Target: CSD domain-containing protein, from Bacteria

Target sequence: MASGTIKTKTEKGFGFITVPGSADVFFHNSACNGQYDNMNVGDTVTFDIVKGDKGPKAENVVAG

Starting antibody, heavy and light variable domains, with residues numbered sequentially along each chain: VH: EVQLQQSGPELVKPGASVKMSCKASGYTFTYYYMHWVKQKPGQGLEWIGFIDPENGYTKYNEKFKGKATLTSDKSSSTAYMELSSLTSKDSAVYYCAREDVREIKVDYWGQGTTLTVSS VL: DVLMTQTPLSLPVSLGDQASISCRSSQSLVNGNGENLLEWYLQKPGQSPKLLIYKASNRASGVPDRFSGSGSGTDFTLKISRVEAEDLGVYYCFQTARAQLTFGGGTKLEIK

Predicted complex (target, then binder):
């Protein structure tokens, strides 16, 4: 369980989360349990970090 | 080695549909978006839409909604585009191109599929 | 829709010349972290497009350093410091910042 701030949301359905002291973490709309369109840049989110071939990504992304 | 191998040329009659394919190899198919692009002879490039093979998420150019349908098959690492209600305006070369969403770049293109719609 | 305007439409050059191609967008292409989602492609005759530049200024793998991209917001430039025969073809800009992804109309780089 990690926490960060939504830094970007692209119009292609993915974005990046800023985590203090760490590299940005990729997230996709499919990891947001249907809430991607209701999230905004600057929102605090909690998530699980999962290793992928292209680096870490977020799963189970929840606002608050 | 990354390859996007597209299906062969198509000659079809007006009013028909066609489904063309783009088979990916040399990378993990579901980690990359697949875009489709139209190019009429001697003309520029026109974006059709993309699909995320991981989950089926799609986005379309409004011009192609109702014309193009994008699908994919994870088990064969193949993306598909179906074009319906064909007219001569649909005669073009159609490309697939993958997008690395982490780097945000469209970096590899297929060789193109030529579609000719004639009566 | 974001209109992408490329100039010039045709750019005749001698080999060894510097070439400069402009791409202007009707809306800002800046996304989240200050990156401009603008790409440059070269399409040689009879070939598929090939990525040269992404995020306005990053060279793609294998692209010679005589290619450079610059600009931000709505005004972007591709420069070729010393044109070689392999550089001839049509150059396109492409924006992915806005949902209706759009290409520029193309610039043909050709020998005088």
């Amino acid at each position: 369980m990690a926490s960060g701030t939504i830094k970007t949301k692209t119009e292609k359905g993915f974005g990046f989360i800023t985590v203090p002291g760490s590299a940005d973490v990729f997230f996709h709309n499919s990891a947001c349990n249907g809430q991607y369109d209701n999230m905004n840049v600057g929102d605090t989110v909690t998530f699980d970090i999962v290793k992928g071939d292209k680096g870490p990504k977020a799963e189970n992304v929840v606002a608050g | 080695e990354v390859q996007l191998q597209q299906s062969g040329p198509e000659l079809v009659k007006p009013g028909a549909s066609v489904k063309m394919s783009c088979k990916a190899s040399g990378y993990t198919f579901t980690y990359y978006y697949m875009h489709w692009v139209k190019q009429k002879p001697g003309q520029g490039l026109e974006w059709i839409g993309f699909i995320d093979p991981e989950n089926g998420y799609t986005k379309y150019n409004e011009k192609f909604k109702g014309k193009a349908t994008l699908t994919s098959d994870k088990s064969s690492s193949t993306a598909y585009m179906e074009l319906s209600s064909l007219t001569s305006k649909d005669s073009a070369v159609y490309y697939c191109a993958r997008e690395d969403v982490r780097e945000i770049k469209v970096d590899y293109w297929g060789q193109g599929t030529t579609l000719t719609v004639s009566s | 829709d974001v209109l992408m305007t490329q100039t010039p439409l045709s750019l005749p050059v001698s080999l060894g010349d510097q070439a400069s191609i402009s791409c202007r967008s009707s809306q800002s292409l800046v996304n989240g972290n200050g990156e401009n989602l603008l790409e440059w492609y070269l399409q040689k005759p009879g070939q598929s497009p090939k990525l040269l530049i992404y995020k306005a200024s990053n060279r793609a793998s294998g692209v010679p350093d005589r290619f450079s991209g610059s600009g931000s917001g709505t005004d972007f430039t591709l420069k070729i410091s010393r044109v070689e025969a392999e550089d001839l073809g049509v150059y396109y800009c492409f924006q992915t910042a806005r949902a209706q992804l759009t290409f520029g109309g193309g610039t043909k780089l050709e020998i005088k």

Nothing here was measured in a laboratory: the structures were computed, and each effect was called from a structure prediction model's own score for the interface.

## Round 1: light N33W

N33W in the light chain was predicted to be a far poorer binder than the reference, which at this point was the starting antibody. Light Asn33 sits in CDR-L1, where it lay against target Lys7 and Thr8. With tryptophan there, the model no longer settled on a trustworthy arrangement of the two proteins, so no new contacts can be read. Tryptophan is much larger than asparagine, and its bulk may not have fitted beside these two residues. The reference stayed as it was.

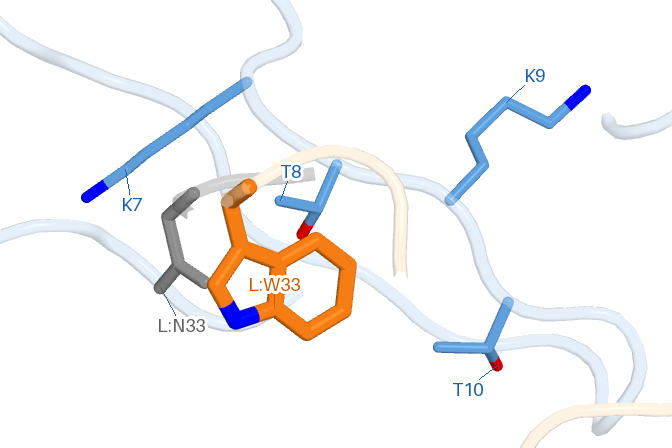
Light N33W near target Lys7, Thr8, Lys9 and Thr10, with the old side chain in gray, the new one in orange and the target's residues in blue. These views use one predicted model apiece and draw its polar contacts as dashes; only those that persist from model to model count as bonds in the text.

## Round 2: light N33E

The binding call for N33E against the target was a large predicted loss. The mutation was made at the same CDR-L1 position, where the reference's light Asn33 packed against target Lys7 and Thr8. Again the model gave no dependable placement of the antibody. Glutamate is negatively charged and Lys7 positively charged, so simple attraction might have been expected to help. The prediction did not bear that out, and without a reliable interface the contacts cannot say why. The starting antibody remained the reference.

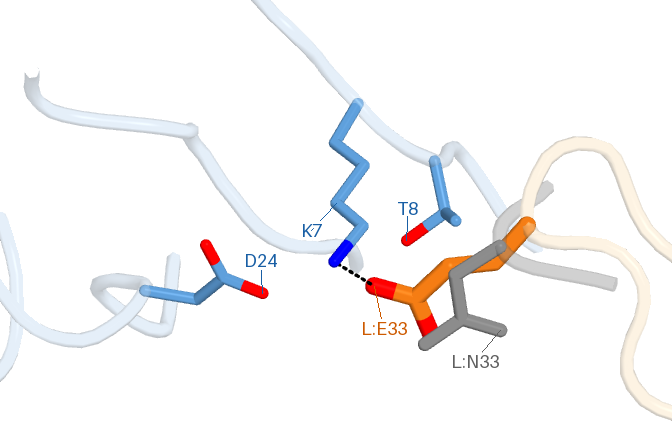
Light N33E, shown with target Lys7, Thr8 and Asp24.

## Round 3: heavy N55R

On this prediction, N55R would make binding no different. Heavy Asn55, in CDR-H2, hydrogen-bonded to target His28 and Ser30 and also packed on Ser30. Arginine kept a hydrogen bond to Ser30 and lay against His28, but the hydrogen bond to His28 was gone. Elsewhere, heavy Arg102 picked up packing on target Gly55. The likely reading is an even trade, with the longer side chain replacing about as much as it gave up. The mutation was not carried forward.

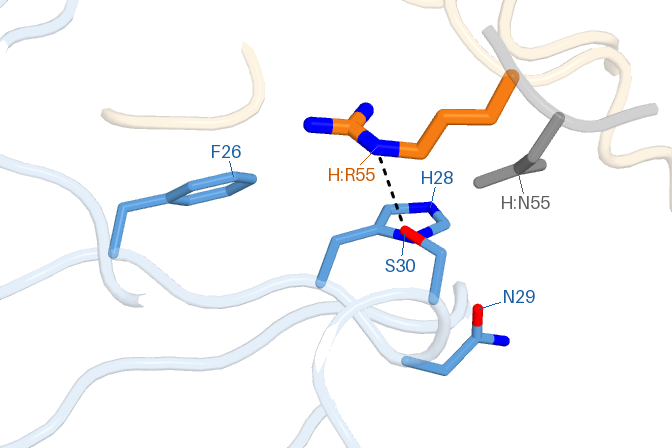
Heavy N55R, shown with target Phe26, His28, Asn29 and Ser30.

## Round 4: heavy R102T

Variant R102T, scored against the target: a predicted loss in affinity. Heavy Arg102 belongs to CDR-H3. In the reference it packed on target Phe26 and Lys54, and its side chain hydrogen-bonded to the backbone of Lys54 and Gly55. Threonine kept only the packing on Lys54. It is a much smaller side chain, and probably too short to replace what arginine had been covering. The reference kept its arginine.

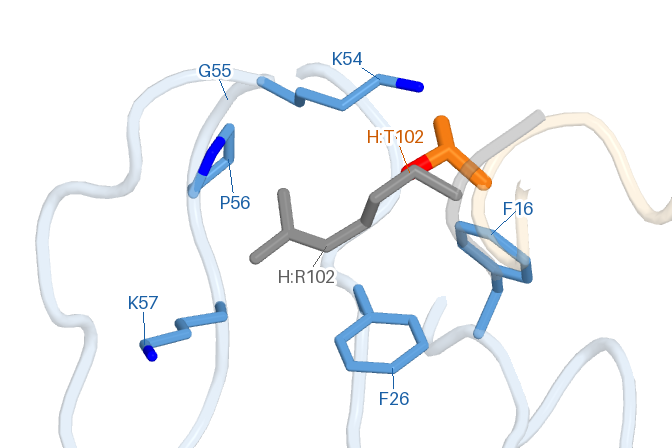
Heavy R102T, shown with target Phe16, Phe26, Lys54, Gly55, Pro56 and Lys57.

## Round 5: heavy N55T

Against the target, the N55T form was predicted to perform better than the reference. This was the CDR-H2 position already tried as arginine. Asparagine's hydrogen bonds to target His28 and Ser30 disappeared, and threonine instead packed against both residues. Threonine carries a methyl group that asparagine lacks, which may suit close packing here. Even so, a gain that came with fewer hydrogen bonds is not fully explained by the contacts. N55T was carried forward, and the antibody containing it became the new reference.

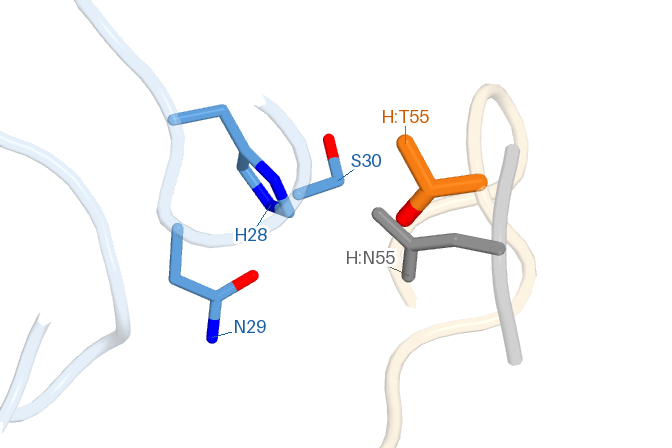
Heavy N55T, shown with target His28, Asn29 and Ser30.

## Round 6: heavy F50I

F50I in the heavy chain was predicted to be a poorer binder than the reference. Heavy Phe50, in CDR-H2, packed on target Lys12, and isoleucine did the same. Heavy Tyr57 even gained packing on Lys12. The list of contacts therefore looks no worse than before and does not account for the loss. One possibility is that the aromatic ring, which isoleucine lacks, offered the lysine a better surface. Phe50 was retained.

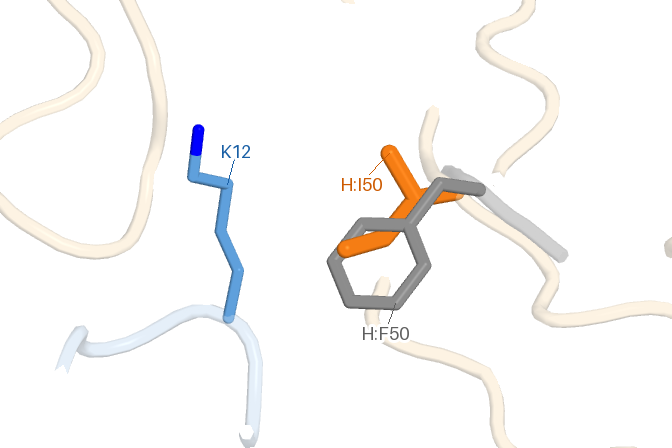
Heavy F50I, shown with target Lys12.

## Round 7: heavy R102F

The binding call for R102F against the target was a predicted loss. In the current reference, heavy Arg102 packed on target Phe26 and Lys54, and its side chain hydrogen-bonded to the backbone of Gly55 and Pro56. Phenylalanine kept the packing and extended it to target Phe16, but it could not form those hydrogen bonds. The extra aromatic contact apparently did not make up for losing them. Arginine stayed in the reference.

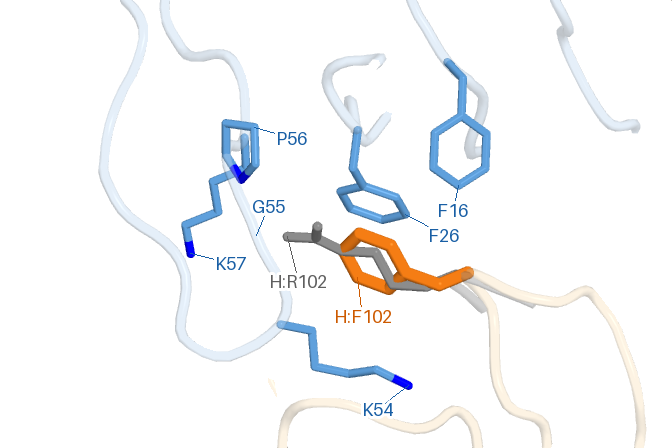
Heavy R102F, shown with target Phe16, Phe26, Lys54, Gly55, Pro56 and Lys57.

## Round 8: heavy Y33H

On this prediction, Y33H would make binding much weaker. Heavy Tyr33, in CDR-H1, was one of the busiest residues in the reference. It packed on target Lys12, Phe14 and His28, hydrogen-bonded to His28, and used its side chain for another hydrogen bond to the backbone of Lys12. With histidine, the model found no arrangement it could trust. Histidine is smaller and has no hydroxyl group, so it probably could not cover all of these roles at once. Tyr33 was kept.

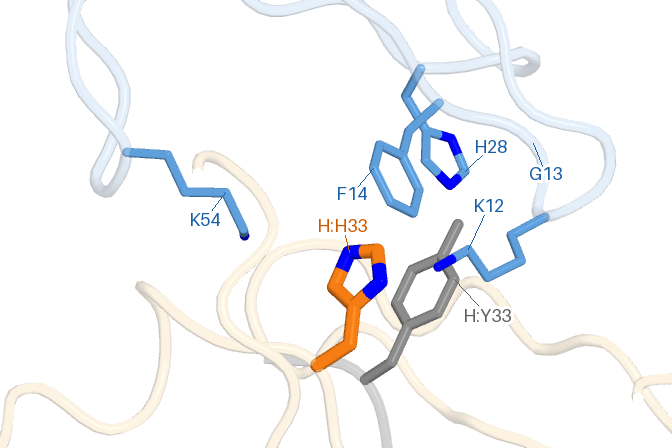
Heavy Y33H, shown with target Lys12, Gly13, Phe14, His28 and Lys54.

## Round 9: heavy Y32E

Variant Y32E, scored against the target: no predicted change in affinity. Heavy Tyr32, next door in CDR-H1, had only grazed target Lys54. Glutamate formed a salt bridge with that lysine, as opposite charges can, and heavy Asp52 gained packing on target His28. Neither addition moved the prediction appreciably. The new salt bridge may add little because heavy Asp100 already paired with Lys54 in the starting antibody. The reference was left unchanged.

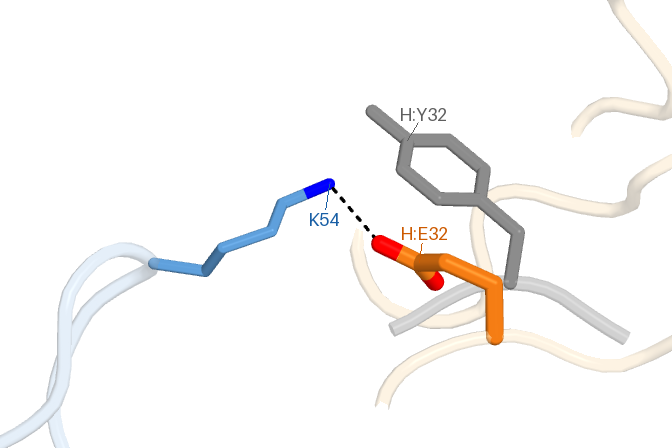
Heavy Y32E, shown with target Lys54.

## Round 10: light T96V

Against the target, the T96V form was predicted to perform far worse than the reference. Light Thr96, in CDR-L3, packed on target Lys12 and hydrogen-bonded to it. Valine is close to threonine in size but has no hydroxyl group. Only a hydrogen bond from its backbone to Lys12 remained. Light Arg98 gained packing on target Glu11, while light Asn33 lost its packing on Lys7 and Thr8. The loss of a polar side chain beside the lysine is the likeliest trigger, though the disturbance reached beyond position 96. Thr96 stayed.

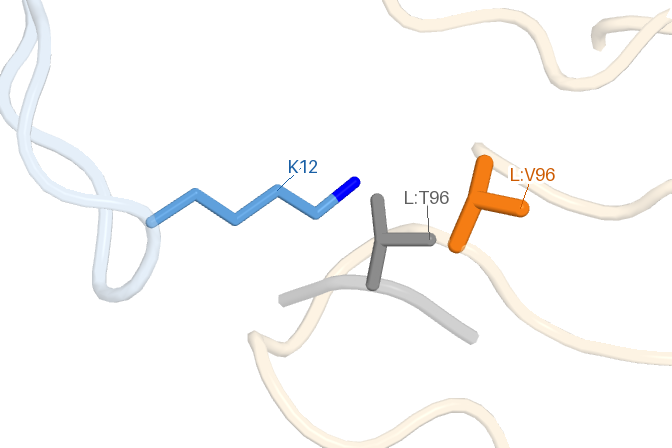
Light T96V, shown with target Lys12.

## Round 11: light N33R

N33R in the light chain was predicted to be a poorer binder than the reference. On paper the new residue did more than the old one. Asparagine had packed on target Lys7 and Thr8, whereas arginine packed on both, reached Phe16 and formed a salt bridge with Asp24. At the same time, heavy Tyr57 lost its packing on His28 and light Thr96 lost its packing on Lys12. The larger, charged side chain may have gained its own contacts at the expense of others. The mutation was dropped.

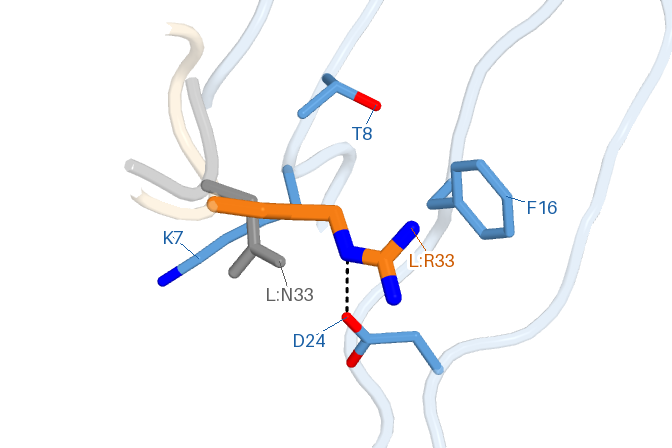
Light N33R, with the old binder laid onto the new pose, shown with target Lys7, Thr8, Phe16 and Asp24.

## Round 12: light N33F

The binding call for N33F against the target was a large predicted loss. Phenylalanine at this CDR-L1 position packed on target Lys7 and Thr8, just as asparagine had. Nothing in those contacts explains so large a drop. Phenylalanine is bulkier and cannot hydrogen-bond through its side chain, and either property could matter, but this round does not separate them. Asn33 remained in the reference.

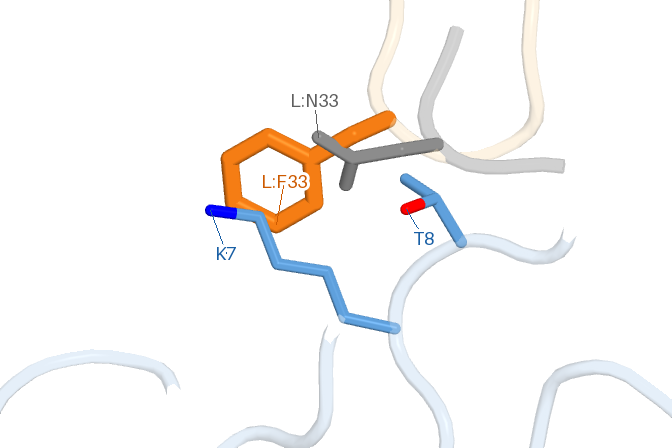
Light N33F, shown with target Lys7 and Thr8.

## Round 13: heavy R102W

On this prediction, R102W would make binding stronger. The mutation returned to the CDR-H3 position where arginine packed on target Phe26 and Lys54 and hydrogen-bonded to the backbone of Gly55 and Pro56. Tryptophan gave up those hydrogen bonds but packed on a much wider patch: Phe16, Phe26, Gly52, Asp53, Lys54 and Gly55. Its large aromatic surface probably repaid the lost polar contacts, which the smaller phenylalanine had not managed. R102W was carried forward alongside N55T, forming a new reference.

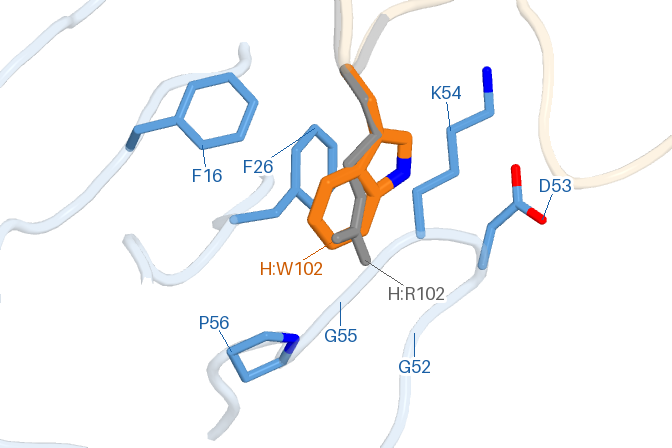
Heavy R102W, shown with target Phe16, Phe26, Gly52, Asp53, Lys54, Gly55 and Pro56.

## Round 14: heavy W102L

Variant W102L, scored against the target: a predicted loss in affinity. Leucine replaced the tryptophan now in the reference. It still packed on target Phe16, Phe26 and Lys54, but contact with Gly52, Asp53 and Gly55 was lost. Heavy Tyr31 gained packing on Lys54, which evidently was not enough to compensate. Leucine is greasy but much smaller than tryptophan, so reach across the patch seems to count as well as hydrophobic character. Trp102 stayed.

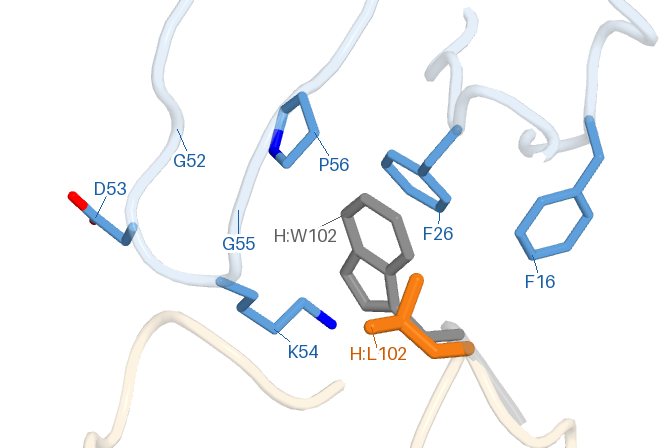
Heavy W102L, shown with target Phe16, Phe26, Gly52, Asp53, Lys54, Gly55 and Pro56.

## Round 15: light N31L

Against the target, the N31L form was predicted to perform better than the reference. Light Asn31, in CDR-L1, had made only marginal contact with target Thr8. Leucine's contacts were also light, but they spread over Thr8, Lys9 and Thr10. Nearby, light Asn33 gained a hydrogen bond to Thr8. The benefit may come partly from that neighbor, since leucine itself touched the target so lightly. N31L joined the two heavy-chain mutations in the new reference.

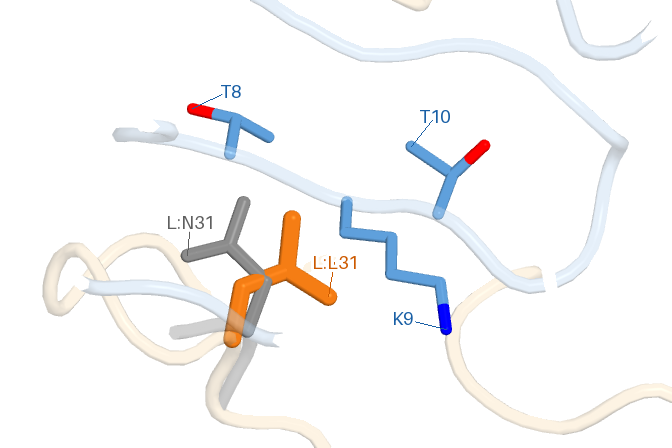
Light N31L, shown with target Thr8, Lys9 and Thr10.

## Round 16: heavy Y32A

Y32A in the heavy chain was predicted to be about on par with the reference. Heavy Tyr32 had only skimmed target Asp53 and Lys54, and alanine made no lasting contact with the target at all. Removing most of the side chain therefore cost little, probably because it had contributed little. The reference kept its tyrosine.

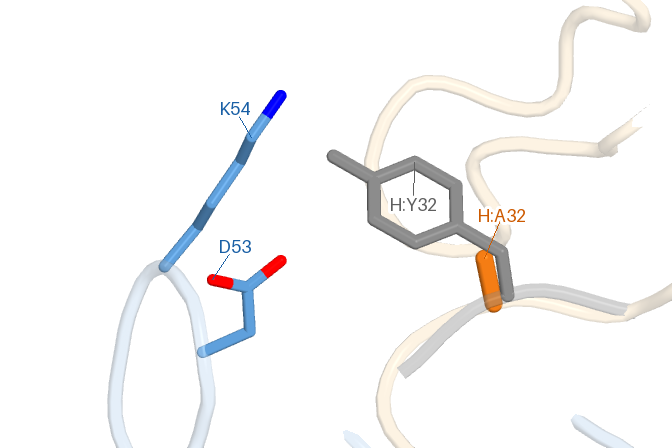
Heavy Y32A, shown with target Asp53 and Lys54.

## Final design

The best design overall was the reference from round 15, carrying heavy N55T/R102W and light N31L. It was predicted to bind far better than the starting antibody, with a confidently modelled interface.

Final antibody, heavy and light variable domains: VH: EVQLQQSGPELVKPGASVKMSCKASGYTFTYYYMHWVKQKPGQGLEWIGFIDPETGYTKYNEKFKGKATLTSDKSSSTAYMELSSLTSKDSAVYYCAREDVWEIKVDYWGQGTTLTVSS VL: DVLMTQTPLSLPVSLGDQASISCRSSQSLVLGNGENLLEWYLQKPGQSPKLLIYKASNRASGVPDRFSGSGSGTDFTLKISRVEAEDLGVYYCFQTARAQLTFGGGTKLEIK

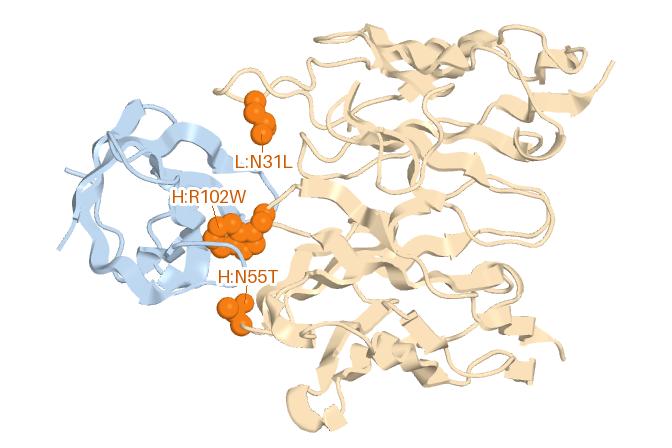
The whole final complex, with the target in pale blue, the binder in pale orange and the side chains that differ from the start as orange spheres.

## What this target favors in a binder

The predictions favor a broad aromatic side chain at heavy 102, facing target Phe16, Phe26 and the Gly52 to Gly55 stretch. Tryptophan did best there. Arginine was the next choice, with its hydrogen bonds to the target's backbone, while threonine, phenylalanine and leucine each fell short of the reference they were tested against.

Target Lys12 is a second anchor. It favored tyrosine at heavy 33, phenylalanine at heavy 50 and a side chain that can hydrogen-bond at light 96. Each was tested with only one replacement, so these preferences are less firmly drawn.

Beside target His28 and Ser30, heavy 55 favored small threonine over asparagine, while arginine merely matched asparagine. Along the strand at Lys7 to Thr10, light 31 favored leucine, though its neighbor's new hydrogen bond may share the credit.

Light 33 is best left as asparagine: tryptophan, phenylalanine, glutamate and arginine all lowered the prediction, even when contacts were kept or added. Heavy 32 tolerated both glutamate and alanine, so it offers little leverage.

The main things to avoid are large or charged replacements at light 33, loss of the polar side chain at light 96, and the assumption that one more contact or salt bridge must mean stronger predicted binding.